# Designing a minibinder against an ant survivin-like protein

A tryptophan in a loop near the N-terminus is the landmark of this site, its broad indole ring forming part of a hydrophobic patch bordered by lysines. The target is baculoviral IAP repeat-containing protein 5-like from Myrmicinae ants, possibly just one domain of it, and the binder had 66 residues. Everything here is computational: prediction, not experiment, supplied both the structures and the outcomes.

Target sequence: MIIAEIPNTTSYFWKRNRSATYSSWPFKDSDKCNAERMADAGFYVVGDSNEPDLVECFMCGGQFSGWKPDDDPWRKHMKEYPLICPFVRFNKPDENKWSIKELCSLCKEYNIKVDMDNVKESLAKVRADTERIMHKQSIDRILNQDKYRKRPYRIINV

Starting binder: MELTKELVKELKENYSDEESFEILKSGIPSEDMSPEAREQLAFLQQFNKDDIQSAEDAREVLDLLS

Initially, binder Phe47 lay against target Trp14, Trp98, Ile100 and Leu103, with binder Phe43 beside it on Ile6 and Trp14. The binder loop continuing from Phe47 hydrogen-bonded along target residues 97 to 101, and the binder's fourth helix faced Lys101 and Cys104. Each round altered the incumbent, the best design so far, and was judged against it. All changes were to the binder.

## The hydrophobic patch and its borders

In round 1, the binder bearing p.Phe47Trp and p.Leu65Asn was predicted to stick far worse than the starting design. No reliable pose emerged. Tryptophan may have been too bulky for the space Phe47 filled, while asparagine put a polar amide where Leu65 had covered target Ile6 and Cys104. Either could have been responsible.

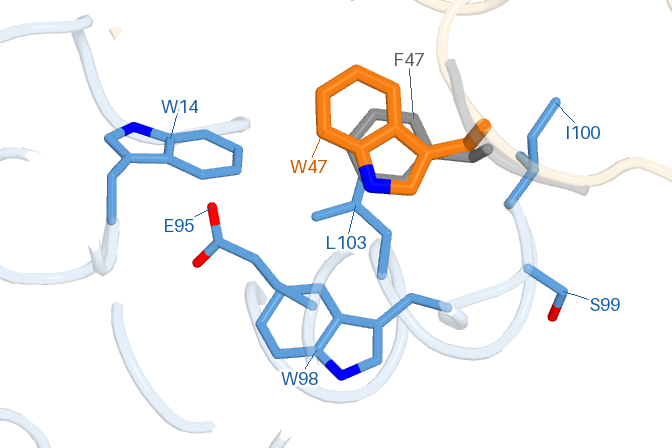
Binder p.Phe47Trp near target Trp14, Trp98, Ile100 and Leu103, with the old side chain gray, the new one orange and target residues blue. Each close-up shows one of several predicted models, with close polar atoms joined by dashes; the text follows the consensus of the predictions, so the two can differ.

In round 2, the computed effect of p.Asp51Trp and p.Leu64Glu on binding was strongly negative. Again the binder could not be placed with confidence. Asp51 had hydrogen-bonded to target Ser99 and Lys101, an arrangement a large indole would struggle to reproduce, and Leu64 had rested against target Cys104.

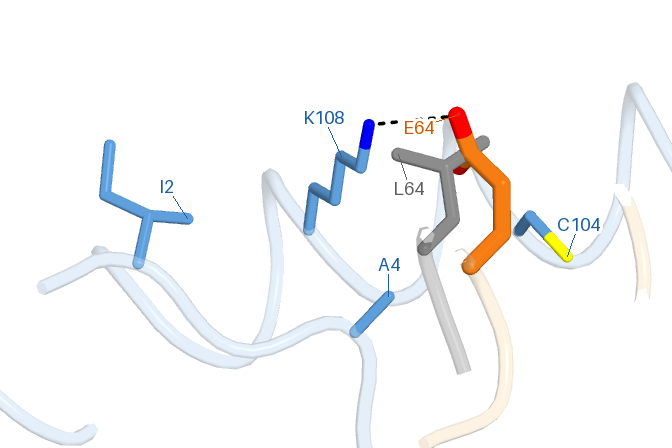
Binder p.Leu64Glu near target Ala4, Cys104 and Lys108.

Round 3 introduced p.Phe43Met, p.Phe47His, p.Ile52Ala and p.Glu60Lys, and what followed for predicted binding was severe impairment. The pose became uncertain. Both phenyl rings were replaced, the side chain touching target Ile100 from position 52 was shortened, and Glu60's salt bridge to target Lys101 gave way to potential repulsion.

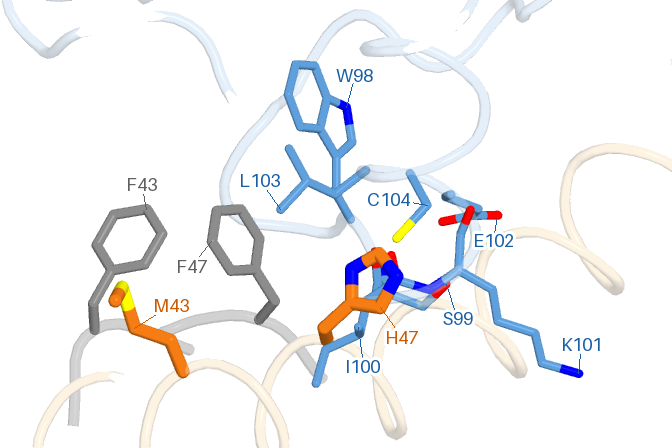
Binder p.Phe47His and p.Phe43Met, laid onto the earlier pose, near target Trp98, Ile100 and Leu103.

Round 4 brought p.Phe47Met and p.Val61Lys; relative to the incumbent, modelled binding deteriorated sharply. With no trustworthy pose, the reasons are conjecture. Methionine is hydrophobic but lacks a flat ring, and lysine put a positive charge where Val61 had met target Ile100 and Lys101.

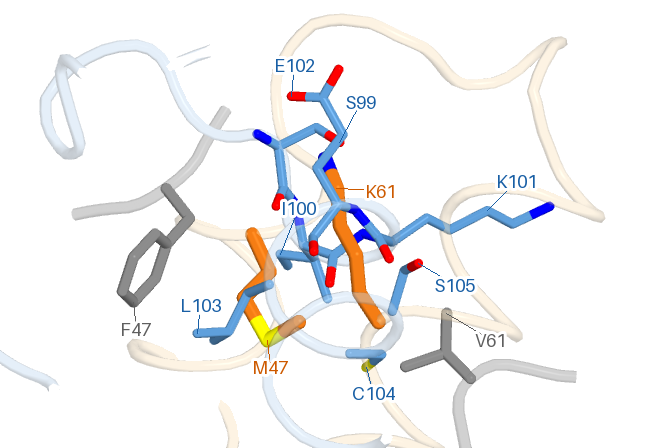
Binder p.Phe47Met and p.Val61Lys, laid onto the earlier pose, near target Ile100, Lys101 and Leu103.

## The loop along Ser99 and the fourth helix

With p.Asn48Ser and p.Leu64Glu applied in round 5, predicted binding was enhanced. Ser48 gave up asparagine's side-chain bonds to the backbone of target Lys97 and Trp98, but kept the main-chain pairing with Trp98 and Ile100. Glu64 retained its backbone bond to target Ala4 and traded the Cys104 contact for a salt bridge with Lys108.

That ion pair is a plausible source of the gain, although neither change was tested alone. It also makes Trp51 the likelier culprit in round 2. This design became the incumbent.

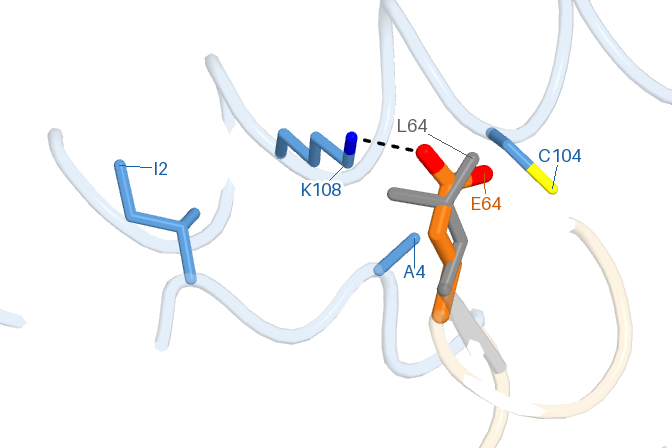
Binder p.Leu64Glu with target Ala4, Cys104 and Lys108.

In round 6, the binder bearing p.Phe43Tyr and p.Ser48Thr was expected to hold far less well than the incumbent. Small as the additions were, they left no dependable pose. The new hydroxyl may have been unwelcome near target Trp14, or threonine's branch may have strained the backbone pairing.

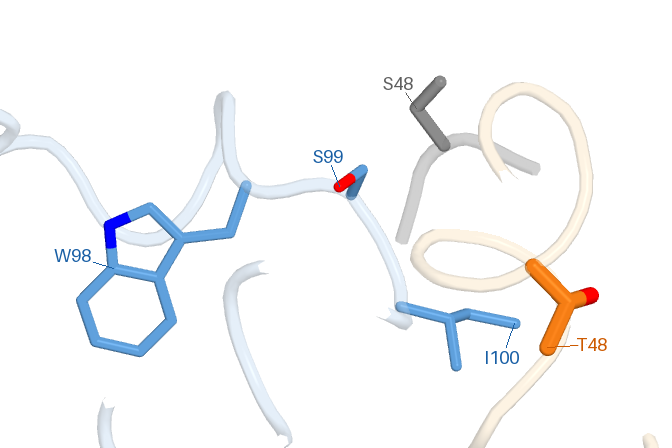
Binder p.Ser48Thr, laid onto the earlier pose, beside target Trp98, Ser99 and Ile100.

In round 7, the effect of p.Leu44Ile and p.Asp51Glu on predicted binding was heavily negative. Position 44 only grazed target Ile100 either way. Glu51 still bonded to target Ser99, but lost the backbone bond to Lys101 and brought its charge close to target Glu102. Binder Ile52 and Asp57 also lost packing contacts, suggesting that the longer acid displaced the loop.

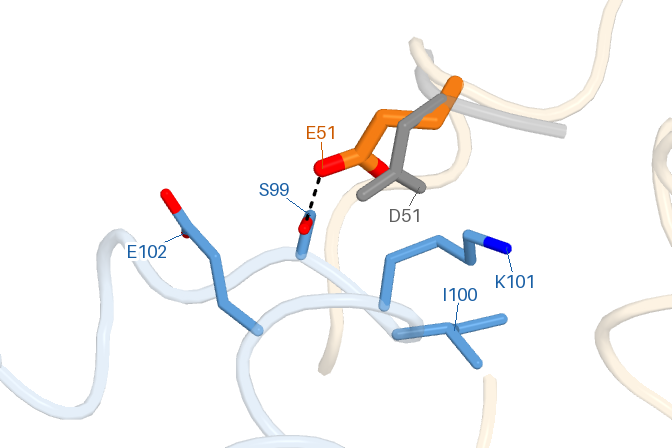
Binder p.Asp51Glu among target Ser99, Lys101 and Glu102.

## The first helix and its following loop

Round 8 altered the binder by p.Glu6Asn and p.Tyr15Lys, with no net effect on computed binding. Neither position made lasting contact with the target before or after, which probably explains the indifference. Binder Phe47 picked up a contact with target Ser99, but the changes were not kept.

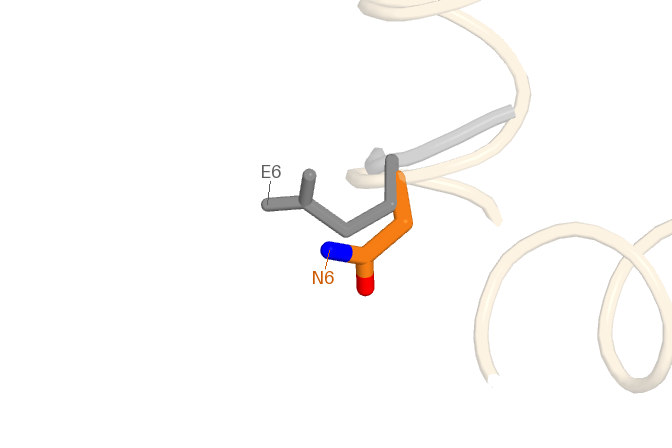
Binder p.Glu6Asn, with no target residue close enough to be drawn.

## Around Ile100, Lys101 and Cys104

Round 9 combined p.Phe47Ile, p.Asp57Glu, p.Glu60Gln and p.Ser66Trp; predicted binding fell steeply. The complex had no well-defined arrangement. A branched aliphatic group replaced the ring against target Trp14 and Trp98, both acids paired with Lys101 were altered, and the binder's tail gained bulk near target Ile3. The blame cannot be apportioned.

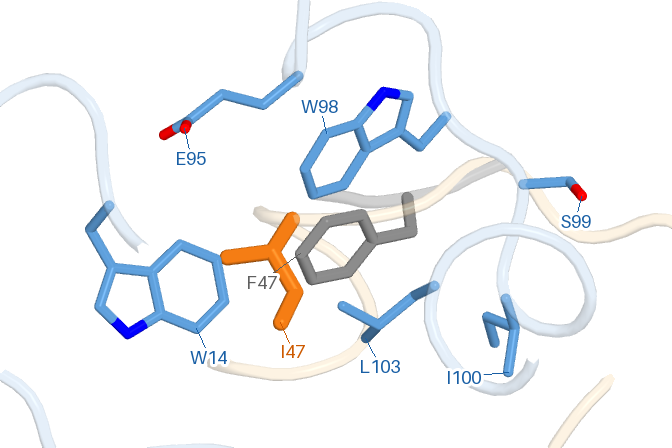
Binder p.Phe47Ile, laid onto the earlier pose, near target Trp14, Trp98, Ile100 and Leu103.

With p.Lys49Ser and p.Leu65Met in round 10, binding was predicted to strengthen. Ser49 only brushed target Ile100, where lysine had lain against it. Met65 kept target Ile6 and Cys104 but let go of Ala4. Elsewhere, binder Leu3 reached Trp14 and Glu60 lost its bridge to Lys101.

These contacts do not readily explain a gain. Perhaps methionine's flexibility helped, or perhaps removing a positive charge suited a lysine-bearing surface. Both changes were carried forward.

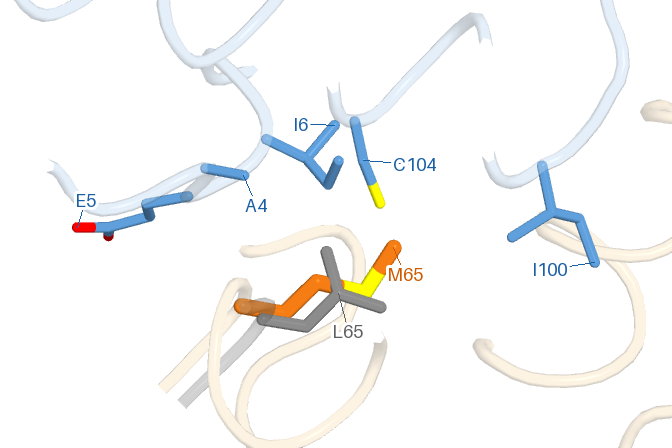
Binder p.Leu65Met near target Ala4, Ile6 and Cys104.

In round 11, the binder carrying p.Asp51Leu and p.Ser66Glu was modelled as sticking much more weakly. Leu51 lay against target Ser99 and Lys101 and kept the backbone bond, but its side chain could not hydrogen-bond to Ser99. Glu66 lost only a marginal touch on target Ile3, so the missing aspartate seems the likelier cause.

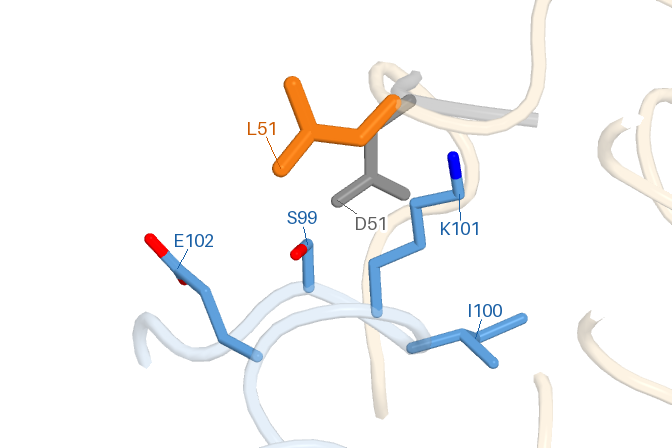
Binder p.Asp51Leu beside target Ser99 and Lys101.

## The target's N-terminal segment and the lysine rim

In round 12, the computed effect of p.Glu2Lys, p.Thr4Val, p.Ile28Lys and p.Gln45Asn was positive. Binder Glu2 had sat near target Glu5, and lysine removed that like-charge pairing without forming a steady contact. Val4 met target Ile6 as threonine had, now with a wholly nonpolar side chain. Positions 28 and 45 stayed off the interface. Less repulsion and a better hydrophobic match are reasonable guesses, and all four changes entered the incumbent.

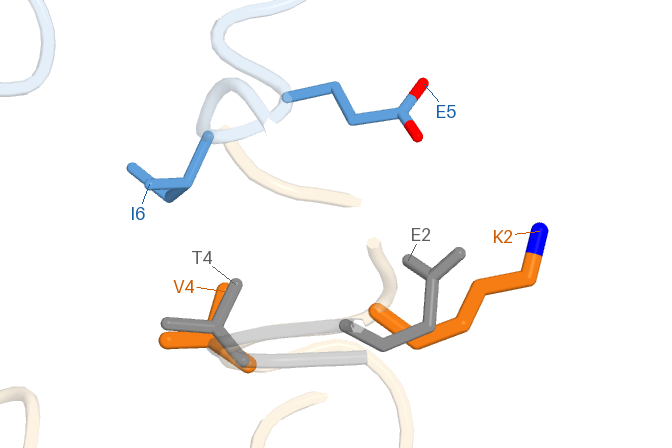
Binder p.Thr4Val and p.Glu2Lys beside target Glu5 and Ile6.

Round 13 tried p.Asp51Pro and p.Glu64Leu; expected binding deteriorated badly. Proline, with neither a backbone NH nor a polar side chain, lost the hydrogen bonds to target Ser99 and Lys101, and Leu64 gave up the Lys108 bridge. Binder Ile52 left Ile100 and Asp57 left Lys101. Glu60 regained its bridge to Lys101, apparently too little to compensate.

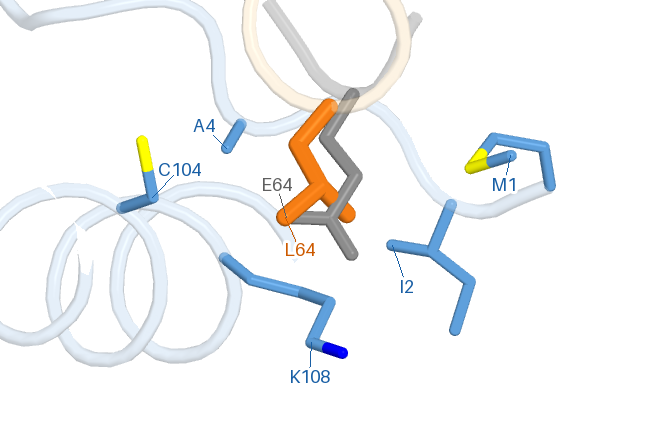
Binder p.Glu64Leu near target Ala4, Cys104 and Lys108.

Round 14 made p.Leu3Met and p.Glu60Ser, and predicted binding stayed about level. Met3 preserved the contacts with target Ile6 and Thr9 and added Asn8. Glu60 had by then been only skimming target Lys101, so serine presumably had little to lose. The incumbent stayed.

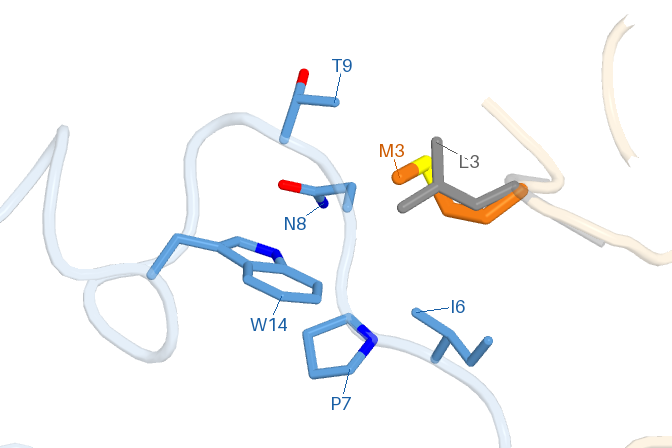
Binder p.Leu3Met along target Ile6, Asn8 and Thr9.

With p.Leu3Ala and p.Asp57Tyr applied in round 15, modelled binding was greatly reduced. No convincing pose remained. Alanine was probably too short to cover target Ile6 and Thr9, and tyrosine could not replace aspartate's salt bridge to Lys101, so two separate parts of the interface may have suffered together.

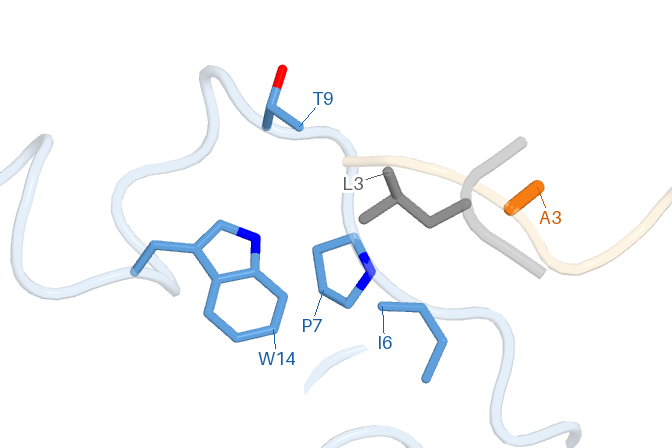
Binder p.Leu3Ala, laid onto the earlier pose, near target Ile6, Thr9 and Trp14.

## The backbone pairing at Trp98 and its flanks

In round 16, the binder bearing p.Phe43Trp, p.Ser48Asn, p.Ser49Asp and p.Glu64Lys was predicted to stick far worse. Trp43 still met target Ile6 and Trp14, Asn48 restored its bonds to the Lys97 and Trp98 backbone, and Asp49 stayed marginal. Binder Val61 regained Ile100. The clearest loss was at position 64, where a positive side chain replaced the partner of target Lys108, though the other changes may have contributed.

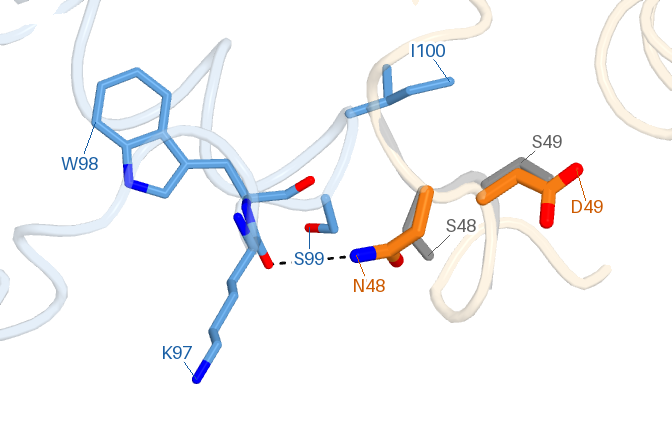
Binder p.Ser48Asn and p.Ser49Asp along target Lys97, Trp98, Ser99 and Ile100.

In round 17, the predicted effect of p.Leu3Phe and p.Ser48Asn was negative, though less drastically so. Phe3 scarcely reached target Ile6 and lost Thr9, suggesting that a rigid ring fitted less well than a flexible chain. Asn48 added a hydrogen bond to the target Trp98 backbone, yet the design still fell behind.

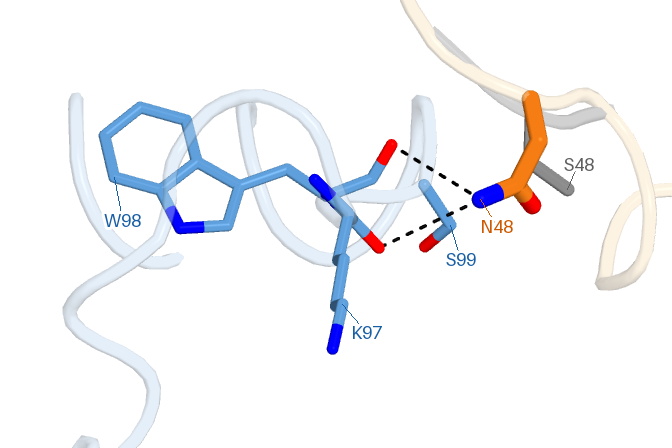
Binder p.Ser48Asn beside target Lys97, Trp98 and Ser99.

Round 18 introduced p.Leu3Phe, p.Ser48Leu, p.Glu64Asp and p.Ser66Asp, and what followed was a large computed impairment. This time Phe3 kept target Ile6 and Thr9, so the ring could reach them after all. Leu48 preserved the backbone pairing and spread onto Lys97 and Trp98, Asp64 still bridged to Lys108, and Asp66 remained peripheral. Binder Leu44 lost Ile100, while Val61 gained it and Glu60 bridged to Lys101. The contacts do not account for so large a drop.

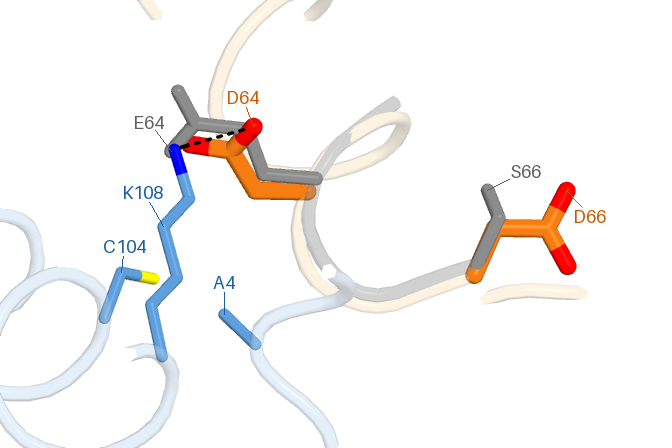
Binder p.Glu64Asp and p.Ser66Asp near target Ala4, Cys104 and Lys108.

Round 19 brought p.Leu3Val, p.Leu44Ile, p.Phe47Tyr and p.Ser66Pro; against the incumbent, predicted binding dropped sharply. The binder had no credible placement. Tyrosine may have pushed a hydroxyl into the nonpolar patch around target Trp14 and Leu103, while the branched residues at 3 and 44 may have fitted Ile6 and Ile100 poorly. None was tested separately.

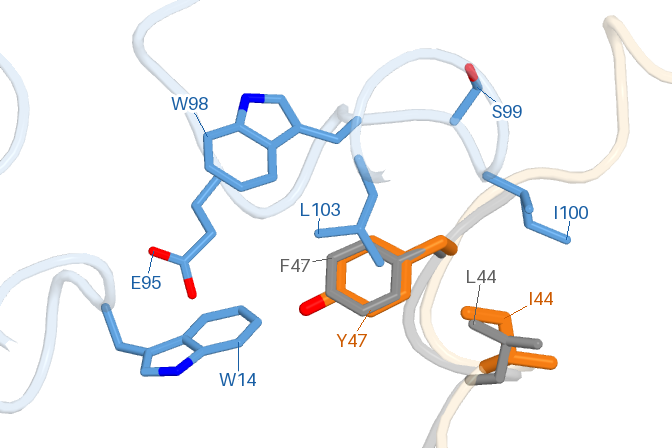
Binder p.Phe47Tyr and p.Leu44Ile, laid onto the earlier pose, near target Trp14, Trp98, Ile100 and Leu103.

## The whole interface

The best design was the one from round 12, with a confidently modelled interface and predicted binding far better than at the start. It carried p.Glu2Lys, p.Thr4Val, p.Ile28Lys, p.Gln45Asn, p.Asn48Ser, p.Lys49Ser, p.Leu64Glu and p.Leu65Met.

Final binder: MKLVKELVKELKENYSDEESFEILKSGKPSEDMSPEAREQLAFLNQFSSDDIQSAEDAREVLDEMS

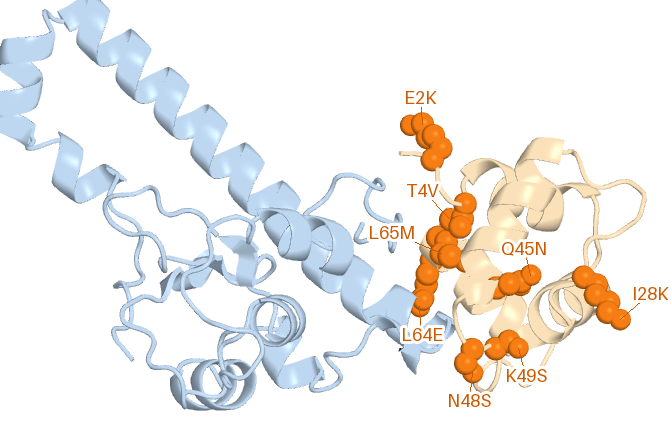
The final complex, with the target pale blue, the binder pale orange and side chains differing from the start as orange spheres.

Since changes always came in groups, the preferences at single positions are inferences. The predictions favor phenylalanine at binder position 47, against target Trp14, Trp98, Ile100 and Leu103; every design replacing it lost a reliable pose. Around it they favor nonpolar side chains: Phe43 on Ile6 and Trp14, Leu44 and Ile52 on Ile100, Met65 on Cys104, and Val4 with leucine or methionine at position 3 along the target's N-terminal segment.

On the polar side, they favor a small serine at binder position 48, whose backbone pairs with target Trp98 and Ile100, and aspartate at 51, bonding to both Ser99 and Lys101. The target's lysines are best met by acids, Asp57 for Lys101 and Glu64 for Lys108, whereas Glu60 appears dispensable. The predictions argue against replacing Phe47 or Asp51, even with close relatives, and against placing positive charge opposite those lysines or acids close to target Glu5 and Glu102.